A glutamine lay at the centre of the binding site, flanked by leucines and surrounded by charged side chains. It belonged to a largely helical patch on the target, an ankyrin from Actinomycetes, and the binder facing it was a minibinder of 88 residues.

Target sequence: MTNFAADRETLRALADEGNEKALDRLADLADELGDLDELNELLDEGCERAGRFLTRRAVAAGDLRELQRLHDAGAEEAGDELDRLLEPDD

Starting binder: SHKKLRKVERILENMRDHVLKVIEMVKGMPKEKRLRVLATYKKIIKLQVGDQEEYIKGVPPEDREIAKEKLEEFKEKFKKLVEEQEKA

Predicted starting complex, target first:
Amino acid sequence: MTNFAADRETLRALADEGNEKALDRLADLADELGDLDELNELLDEGCERAGRFLTRRAVAAGDLRELQRLHDAGAEEAGDELDRLLEPDD
Amino acid sequence: SHKKLRKVERILENMRDHVLKVIEMVKGMPKEKRLRVLATYKKIIKLQVGDQEEYIKGVPPEDREIAKEKLEEFKEKFKKLVEEQEKA
Repeated sequence: MTNFAADRETLRALADEGNEKALDRLADLADELGDLDELNELLDEGCERAGRFLTRRAVAAGDLRELQRLHDAGAEEAGDELDRLLEPDD
Repeated sequence: SHKKLRKVERILENMRDHVLKVIEMVKGMPKEKRLRVLATYKKIIKLQVGDQEEYIKGVPPEDREIAKEKLEEFKEKFKKLVEEQEKA
């Protein structure tokens, strides 16, 4: 019925034209498929939702280095999460 | 088009902005806690610097020296900021 490859191709064309909802939909599909390379590409294109998906994964893993990388790549929420984890709860 | 150089510049700007936030955060901590947080953060930043050093190898030759200079500038500023807080 629906072809994932054809759907992503259509969404990519719309995203290339500046459609922000298409970027968000691509991020949803990439997260569902576990396609981290695509999520990072979408983050580089300014997709905040892709950044949030990557940040959730890094938080779940406790991966402070990845949170720093994500912040540096433009995922502002990752920096907030990193700062929270850097501050020991003594 | 200088695309890779601009990416290095953007990443270093974000790194600098975050470093300034962490430095401000640690100013409010007792010294023992501040030193622990800075020790962890130095390790993280060292890894990020290493990633940028590797990325710069792929930057076109005409832009590579500029990218290296910006990275060294960041490293010197980071070192200075951290040392100031370690001594405070």

All structures and outcomes here were model predictions, and experiments might show different effects on binding.

The glutamine was Gln68. The binder's first helix ran past target Asp44, Asp72, His71 and Asp83, while its second covered target Leu86, Leu64, Gln68 and Arg65. Each mutant was made from the best design so far, called the parent, and compared with it.

## Mutant 1: His18Val and Lys33Leu

Binder His18, on the first helix, hydrogen-bonded to target Gln68 and Asp83 and lay against His71 and Leu82. Binder Lys33, on the second, touched target Pro88 and hydrogen-bonded to its backbone. Together, His18Val and Lys33Leu were expected to weaken the complex greatly, and both were dropped.

The mutant could not be placed reliably on the target. Valine is too short to fill the histidine's space, and neither new side chain can form hydrogen bonds, but the two effects could not be separated.

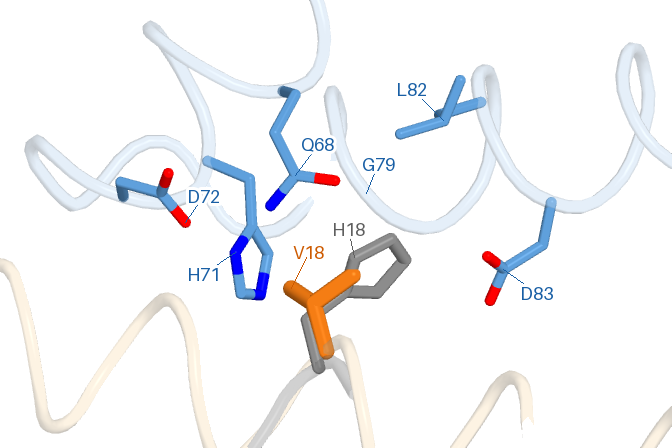
His18Val laid onto the parent's pose near target Gln68, His71 and Asp83, with the old side chain gray, the new one orange and target residues blue. Throughout, dashed lines are the polar contacts of just the one model drawn; the text counts only contacts that most of the models share.

## Mutant 2: Lys21Arg and Asp51Glu

Binder Lys21, on the first helix, had no lasting contact with the target, while Asp51, on the second, formed a salt bridge with target Arg65. Lys21Arg and Asp51Glu made the design bind better in the prediction, and it became the parent.

Arg21 formed salt bridges with target Asp80 and Asp83 and a hydrogen bond to the Gly79 backbone. Glu51 kept the bridge to Arg65 and also lay along its side chain, and binder Met25 settled against target Asp83 and Leu86. Both replacements preserved charge while extending reach, which plausibly helped, though neither could be credited alone.

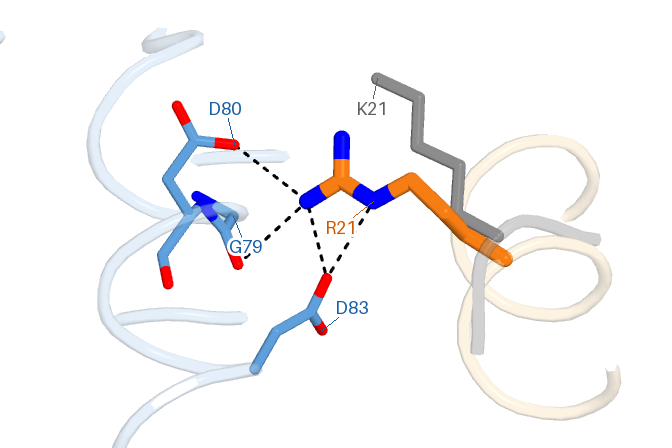
Lys21Arg with target Gly79, Asp80 and Asp83.

## Mutant 3: Lys7Glu

Binder Lys7, early in the first helix, formed a salt bridge with target Asp44. The Lys7Glu variant showed much poorer predicted binding and was set aside.

Glu7 found no stable partner, and the binder adopted a different pose. The replacement had put like charges where opposite ones had been, so this peripheral pair probably helped to orient the whole binder.

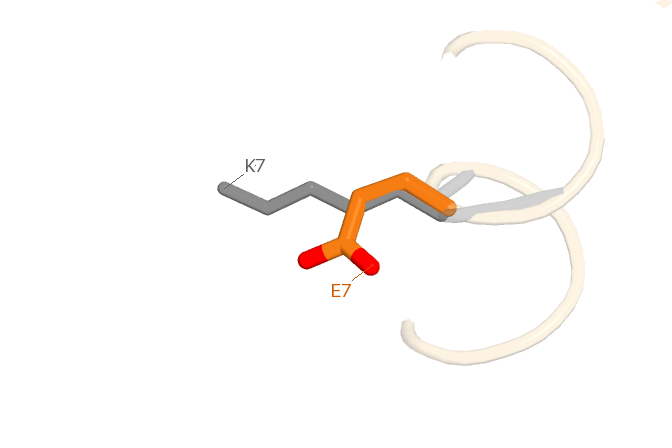
Lys7Glu, with the old binder laid onto the new pose and no target residue near enough to draw.

## Mutant 4: Arg21Met

Binder Arg21 engaged target Asp80, Asp83 and the backbone of Gly79. My read on Arg21Met, from the modelling, was a probable large loss in affinity, and the arginine stayed.

No convincing complex emerged. Methionine is long and flexible but has neither charge nor hydrogen-bond donors, so this acidic corner seemed to need more than length.

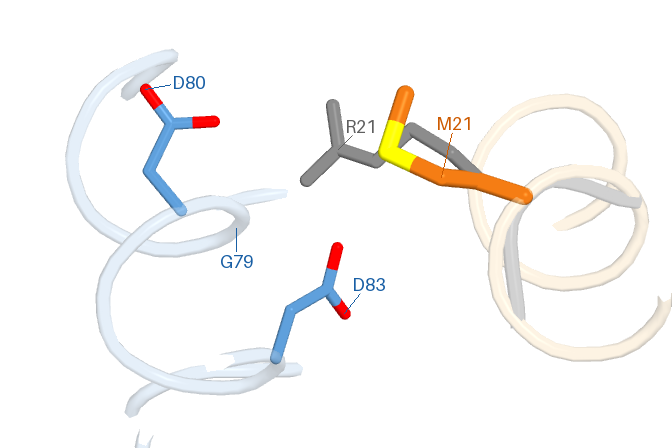
Arg21Met laid onto the parent's pose beside target Gly79, Asp80 and Asp83.

## Mutant 5: Ile44Lys

Binder Ile44, midway along the second helix, rested on target Leu64 and Gln68. The Ile44Lys variant behaved as a severely compromised binder in the calculations and was discarded.

Its position on the target was uncertain. A lysine here would bring a charge into a leucine-lined patch close to target Arg65, and the likely cost was both lost water exclusion and repulsion.

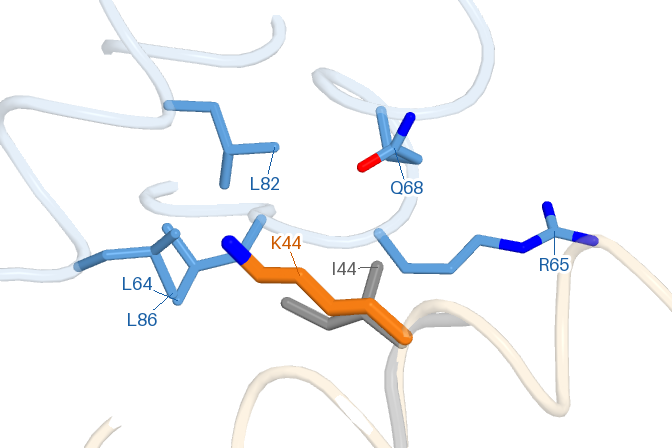
Ile44Lys laid onto the parent's pose among target Leu64, Arg65, Gln68 and Leu86.

## Mutant 6: Tyr41Leu

One turn earlier, binder Tyr41 hydrogen-bonded to target Gln68 and leaned on Leu86. Tyr41Leu sharply weakened predicted binding, so the parent stood.

Again there was no trustworthy pose. Leucine is hydrophobic enough for the neighbourhood, but it is shorter and lacks both ring and hydroxyl, and it probably filled the space between the chains poorly.

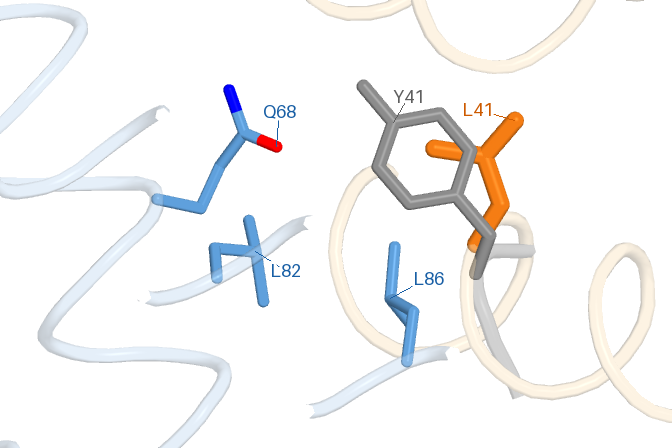
Tyr41Leu laid onto the parent's pose near target Gln68, Leu82 and Leu86.

## Mutant 7: Glu51Phe

Binder Glu51 lay against target Arg65 and formed a salt bridge with it. Glu51Phe was expected to weaken the complex severely and was not kept.

The binder no longer had a well-defined placement. An aromatic ring can stack on arginine, but that apparently could not replace a negative charge near target Arg65 and Arg69.

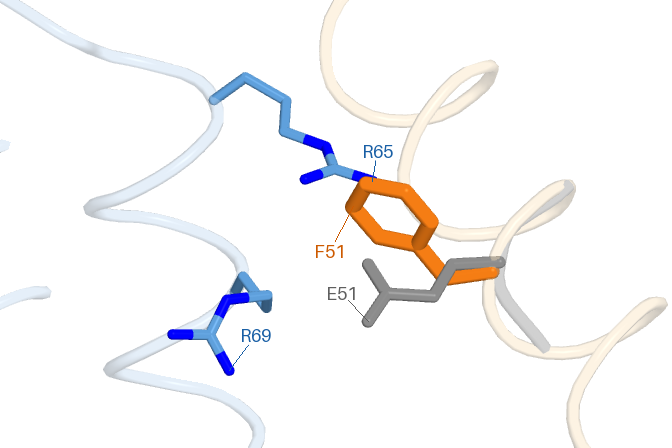
Glu51Phe laid onto the parent's pose beside target Arg65 and Arg69.

## Mutant 8: Thr40Leu and Leu47His

On the binder's second helix, Thr40 touched target Leu86 and Leu47 touched target Arg65. Thr40Leu with Leu47His made the design bind better in the model, and both were carried forward.

Leu40 reached target Leu64 as well as Leu86, while His47 stayed against Arg65. Some binder contacts lapsed: Met25 with target Asp83, Gln48 with Arg69, and the Tyr41 hydrogen bond to Gln68. A larger nonpolar side chain spanning the target's leucines was an attractive explanation for the gain, but this mutant did not isolate it.

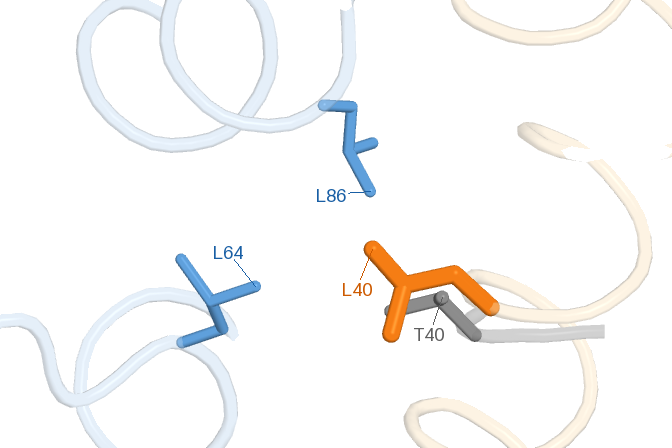
Thr40Leu with target Leu64 and Leu86.

## Mutant 9: Gln48Arg

Binder Gln48, on the second helix, hydrogen-bonded to target Asp72. The Gln48Arg variant showed better computed binding and became the parent.

Arg48 formed a salt bridge with Asp72 and lay across target Gln68 and Arg69. Binder Tyr41 recovered its hydrogen bond to Gln68, and binder Lys33 met target Glu87. Exchanging a neutral hydrogen bond for a charged pair was the likely benefit, evidently enough to outweigh the nearness of the target's arginines.

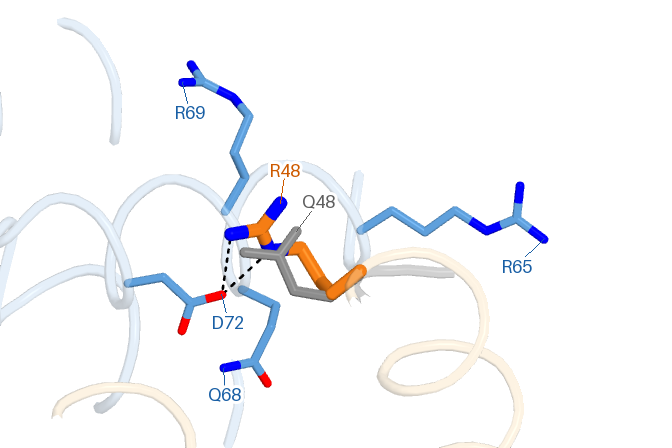
Gln48Arg with target Arg65, Gln68, Arg69 and Asp72.

## Mutant 10: Val37Phe and Tyr41Phe

Binder Val37 and Tyr41, a turn apart, both touched target Leu86, and the tyrosine also hydrogen-bonded to Gln68. My read on Val37Phe with Tyr41Phe was a probable steep fall in predicted affinity, and neither was retained.

The model gave no dependable arrangement of the two chains. A ring in place of the small valine may have crowded target Leu86, but the tyrosine's hydroxyl was lost at the same time, so the cause remained open.

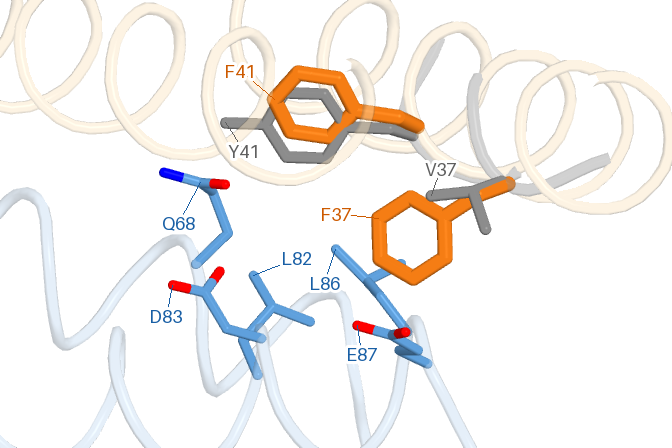
Val37Phe and Tyr41Phe laid onto the parent's pose near target Gln68, Leu86 and Glu87.

## Mutant 11: Tyr41Ile

Binder Tyr41, which linked target Gln68 and Leu86, was next replaced alone. The Tyr41Ile variant behaved as a compromised binder in the prediction, and the tyrosine stayed.

Ile41 only grazed those residues. Binder His18 gained packing against target Gln68 and Val22 against Leu86, while Lys33 lost its packing with Glu87. As with leucine, a shorter aliphatic side chain seemed a poor substitute for the ring.

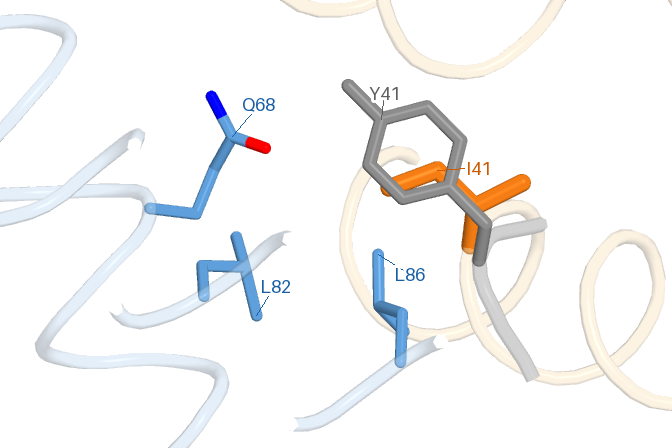
Tyr41Ile with target Gln68, Leu82 and Leu86.

## Mutant 12: His18Asn and Val37Ile

Binder His18 hydrogen-bonded to target Gln68 and Asp83 and touched His71 and Leu82, while Val37 rested on target Leu86. His18Asn and Val37Ile together weakened modelled binding and were dropped.

Asn18 hydrogen-bonded to target His71 and Asp72 instead, giving up Gln68, Leu82 and Asp83. Ile37 still touched Leu86. Nearby, binder Leu40 left target Leu64, and Tyr41 shifted from Leu86 towards Gln68. Asparagine may have been too small to span the histidine's site, although the extra bulk at 37 could also have disturbed the fit.

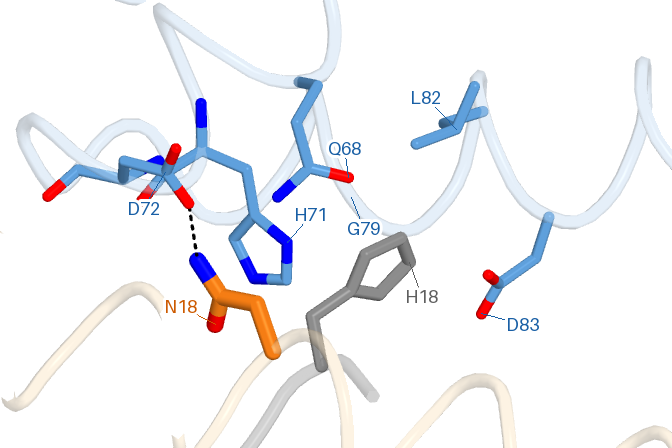
His18Asn with target Gln68, His71, Asp72 and Asp83.

## Mutant 13: His47Leu

Binder His47 lay against target Arg65, and His47Leu restored the starting residue. It was expected to strengthen the complex, and this mutant became the parent.

Leu47 touched the same arginine, and binder Glu51 regained its packing and salt bridge there. Packing between binder Lys33 and target Glu87, and between Arg48 and Asp72, was lost. Leucine probably suited the aliphatic stem of Arg65 and left its tip available to the glutamate. By inference, Thr40Leu had supplied the gain in mutant 8.

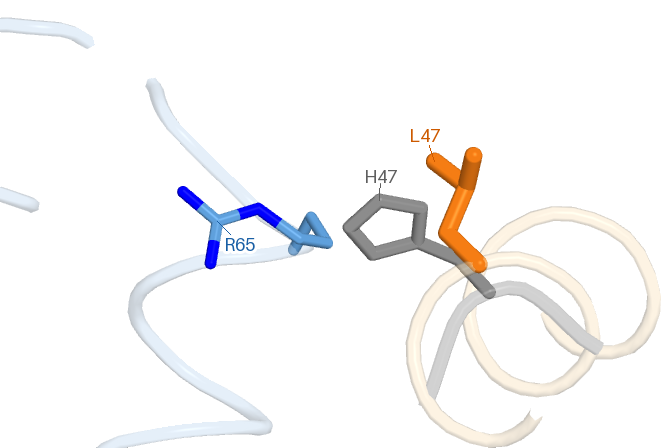
His47Leu with target Arg65.

## Mutant 14: His18Tyr

Binder His18 still bridged target Gln68 and Asp83, touching His71 and Leu82. His18Tyr made the design bind about the same in the prediction, so the parent was kept.

Tyr18 hydrogen-bonded to Asp83, including its backbone, and contacted target Gln68, His71, Gly79, Leu82 and Leu86. However, the hydrogen bond to Gln68 went, as did binder Arg21's bond to Gly79 and Lys33's salt bridge to Glu87, and Met25 moved off Leu86. The site seemed to accept either polar ring, with the larger one's gains offset by losses.

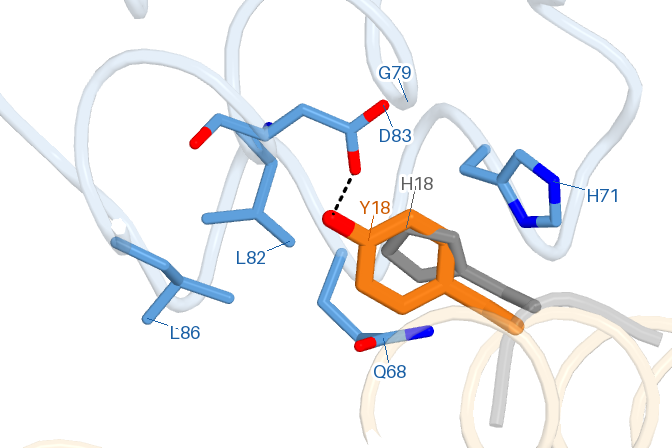
His18Tyr with target Gln68, His71, Leu82, Asp83 and Leu86.

## Mutant 15: Tyr41Ile and Glu51Asp

Binder Tyr41 contacted target Gln68 and Leu86, while Glu51 lay along target Arg65 and paired with its charge. The variant with Tyr41Ile and Glu51Asp showed far poorer predicted binding and was discarded.

Ile41 again hardly reached the target. Asp51 kept the salt bridge but lost the packing, and binder Lys33 lost its bridge to target Glu87. The drop exceeded that for Tyr41Ile alone, suggesting a cost to shortening the acid, though the parent had also changed in between.

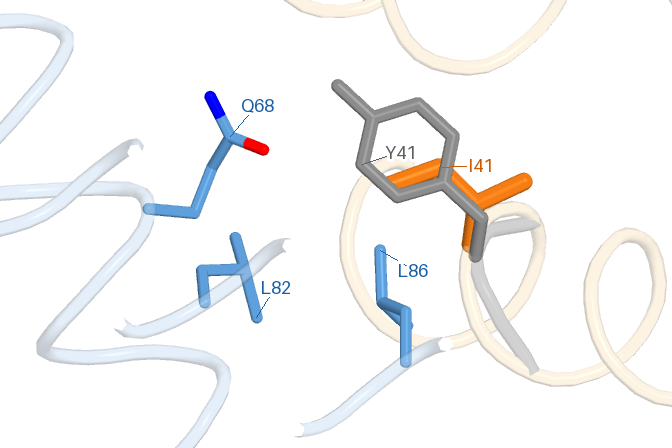
Tyr41Ile with target Gln68, Leu82 and Leu86.

## Mutant 16: Arg48Gln

Binder Arg48 lay across target Gln68 and Arg69 and formed a salt bridge with Asp72. My read on the reversion Arg48Gln was a probable large loss in computed affinity, and the arginine remained.

Gln48 touched the same residues but offered Asp72 only a neutral hydrogen bond. Binder Glu51 also lost its packing with target Arg65, and Lys33 its bridge to Glu87. Taken with mutant 9, this pointed to the charge as the main advantage.

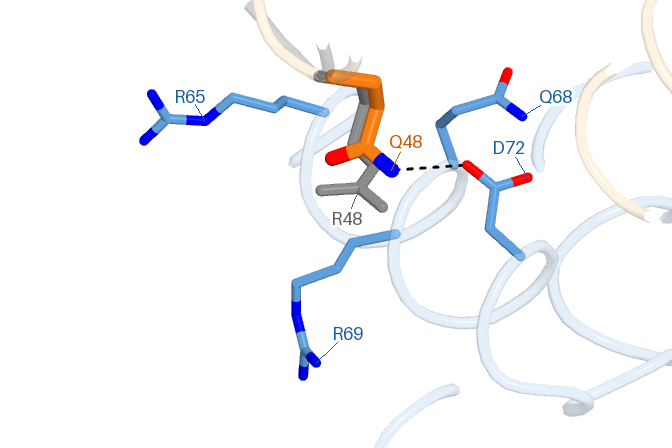
Arg48Gln with target Arg65, Gln68, Arg69 and Asp72.

## Mutant 17: Lys33Tyr and Tyr41Phe

Binder Lys33 formed a salt bridge with target Glu87, and Tyr41 touched Leu86 and hydrogen-bonded to Gln68. With Lys33Tyr and Tyr41Phe, the variant behaved in the model as roughly equivalent to the parent, which was retained.

Tyr33 and binder Val37 rested on target Pro88, while Phe41 only brushed Gln68 and Leu86. Binder Met25 and Met29 lost their contacts with target Leu86 and Glu87. The hydroxyl at 41 therefore seemed dispensable here, unless Tyr33 compensated, which made Val37Phe the likelier problem in mutant 10. The contacts did not explain why phenylalanine fared better than isoleucine.

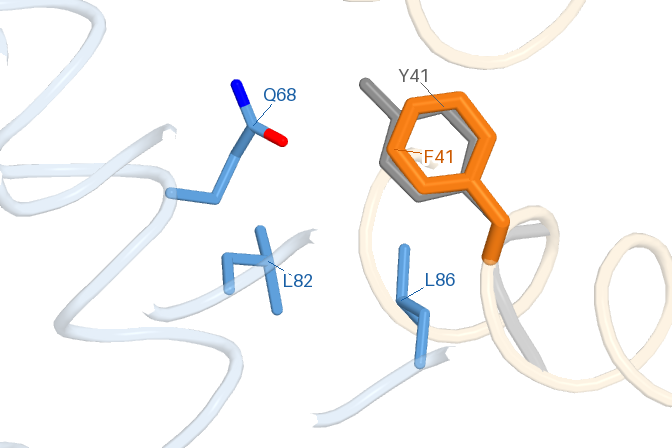
Tyr41Phe with target Gln68, Leu82 and Leu86.

## The resulting design

The best design was mutant 13, which differed from the start by Lys21Arg, Thr40Leu, Gln48Arg and Asp51Glu. Its predicted binding was far better than the starting binder's, and its interface was modelled with confidence.

Final binder: SHKKLRKVERILENMRDHVLRVIEMVKGMPKEKRLRVLALYKKIIKLRVGEQEEYIKGVPPEDREIAKEKLEEFKEKFKKLVEEQEKA

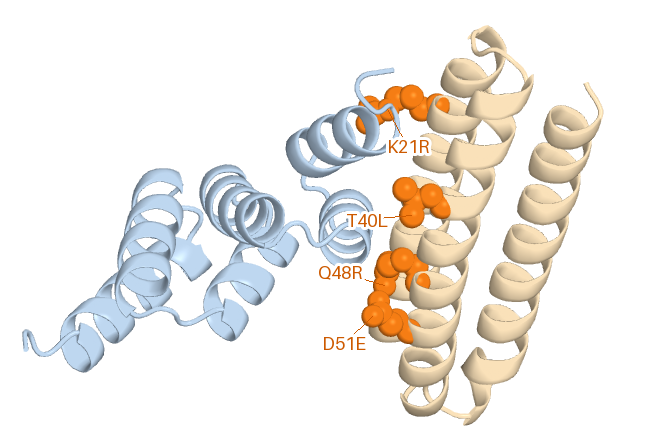
The whole final complex, with the target pale blue, the binder pale orange and side chains that differ from the start as orange spheres.

## What this target wanted

The predictions favored a nonpolar centre bordered by matched charges. Binder Leu40 and Ile44 covered the patch around target Leu64 and Leu86, and Leu47 suited Arg65 better than histidine did. Rings were preferred on either side of target Gln68: histidine or tyrosine at binder position 18, and tyrosine, or possibly phenylalanine, at 41.

Around that centre, the predictions favored binder Lys7 opposite target Asp44, Arg21 opposite Asp80 and Asp83, Arg48 opposite Asp72, and an acid at 51, probably best as glutamate, opposite Arg65. They argued against removing or reversing those charges, putting a charge at 44, or using an aliphatic side chain at 41. Small residues at 18 and added bulk at 37 also looked unfavorable, though these were seen only in paired replacements.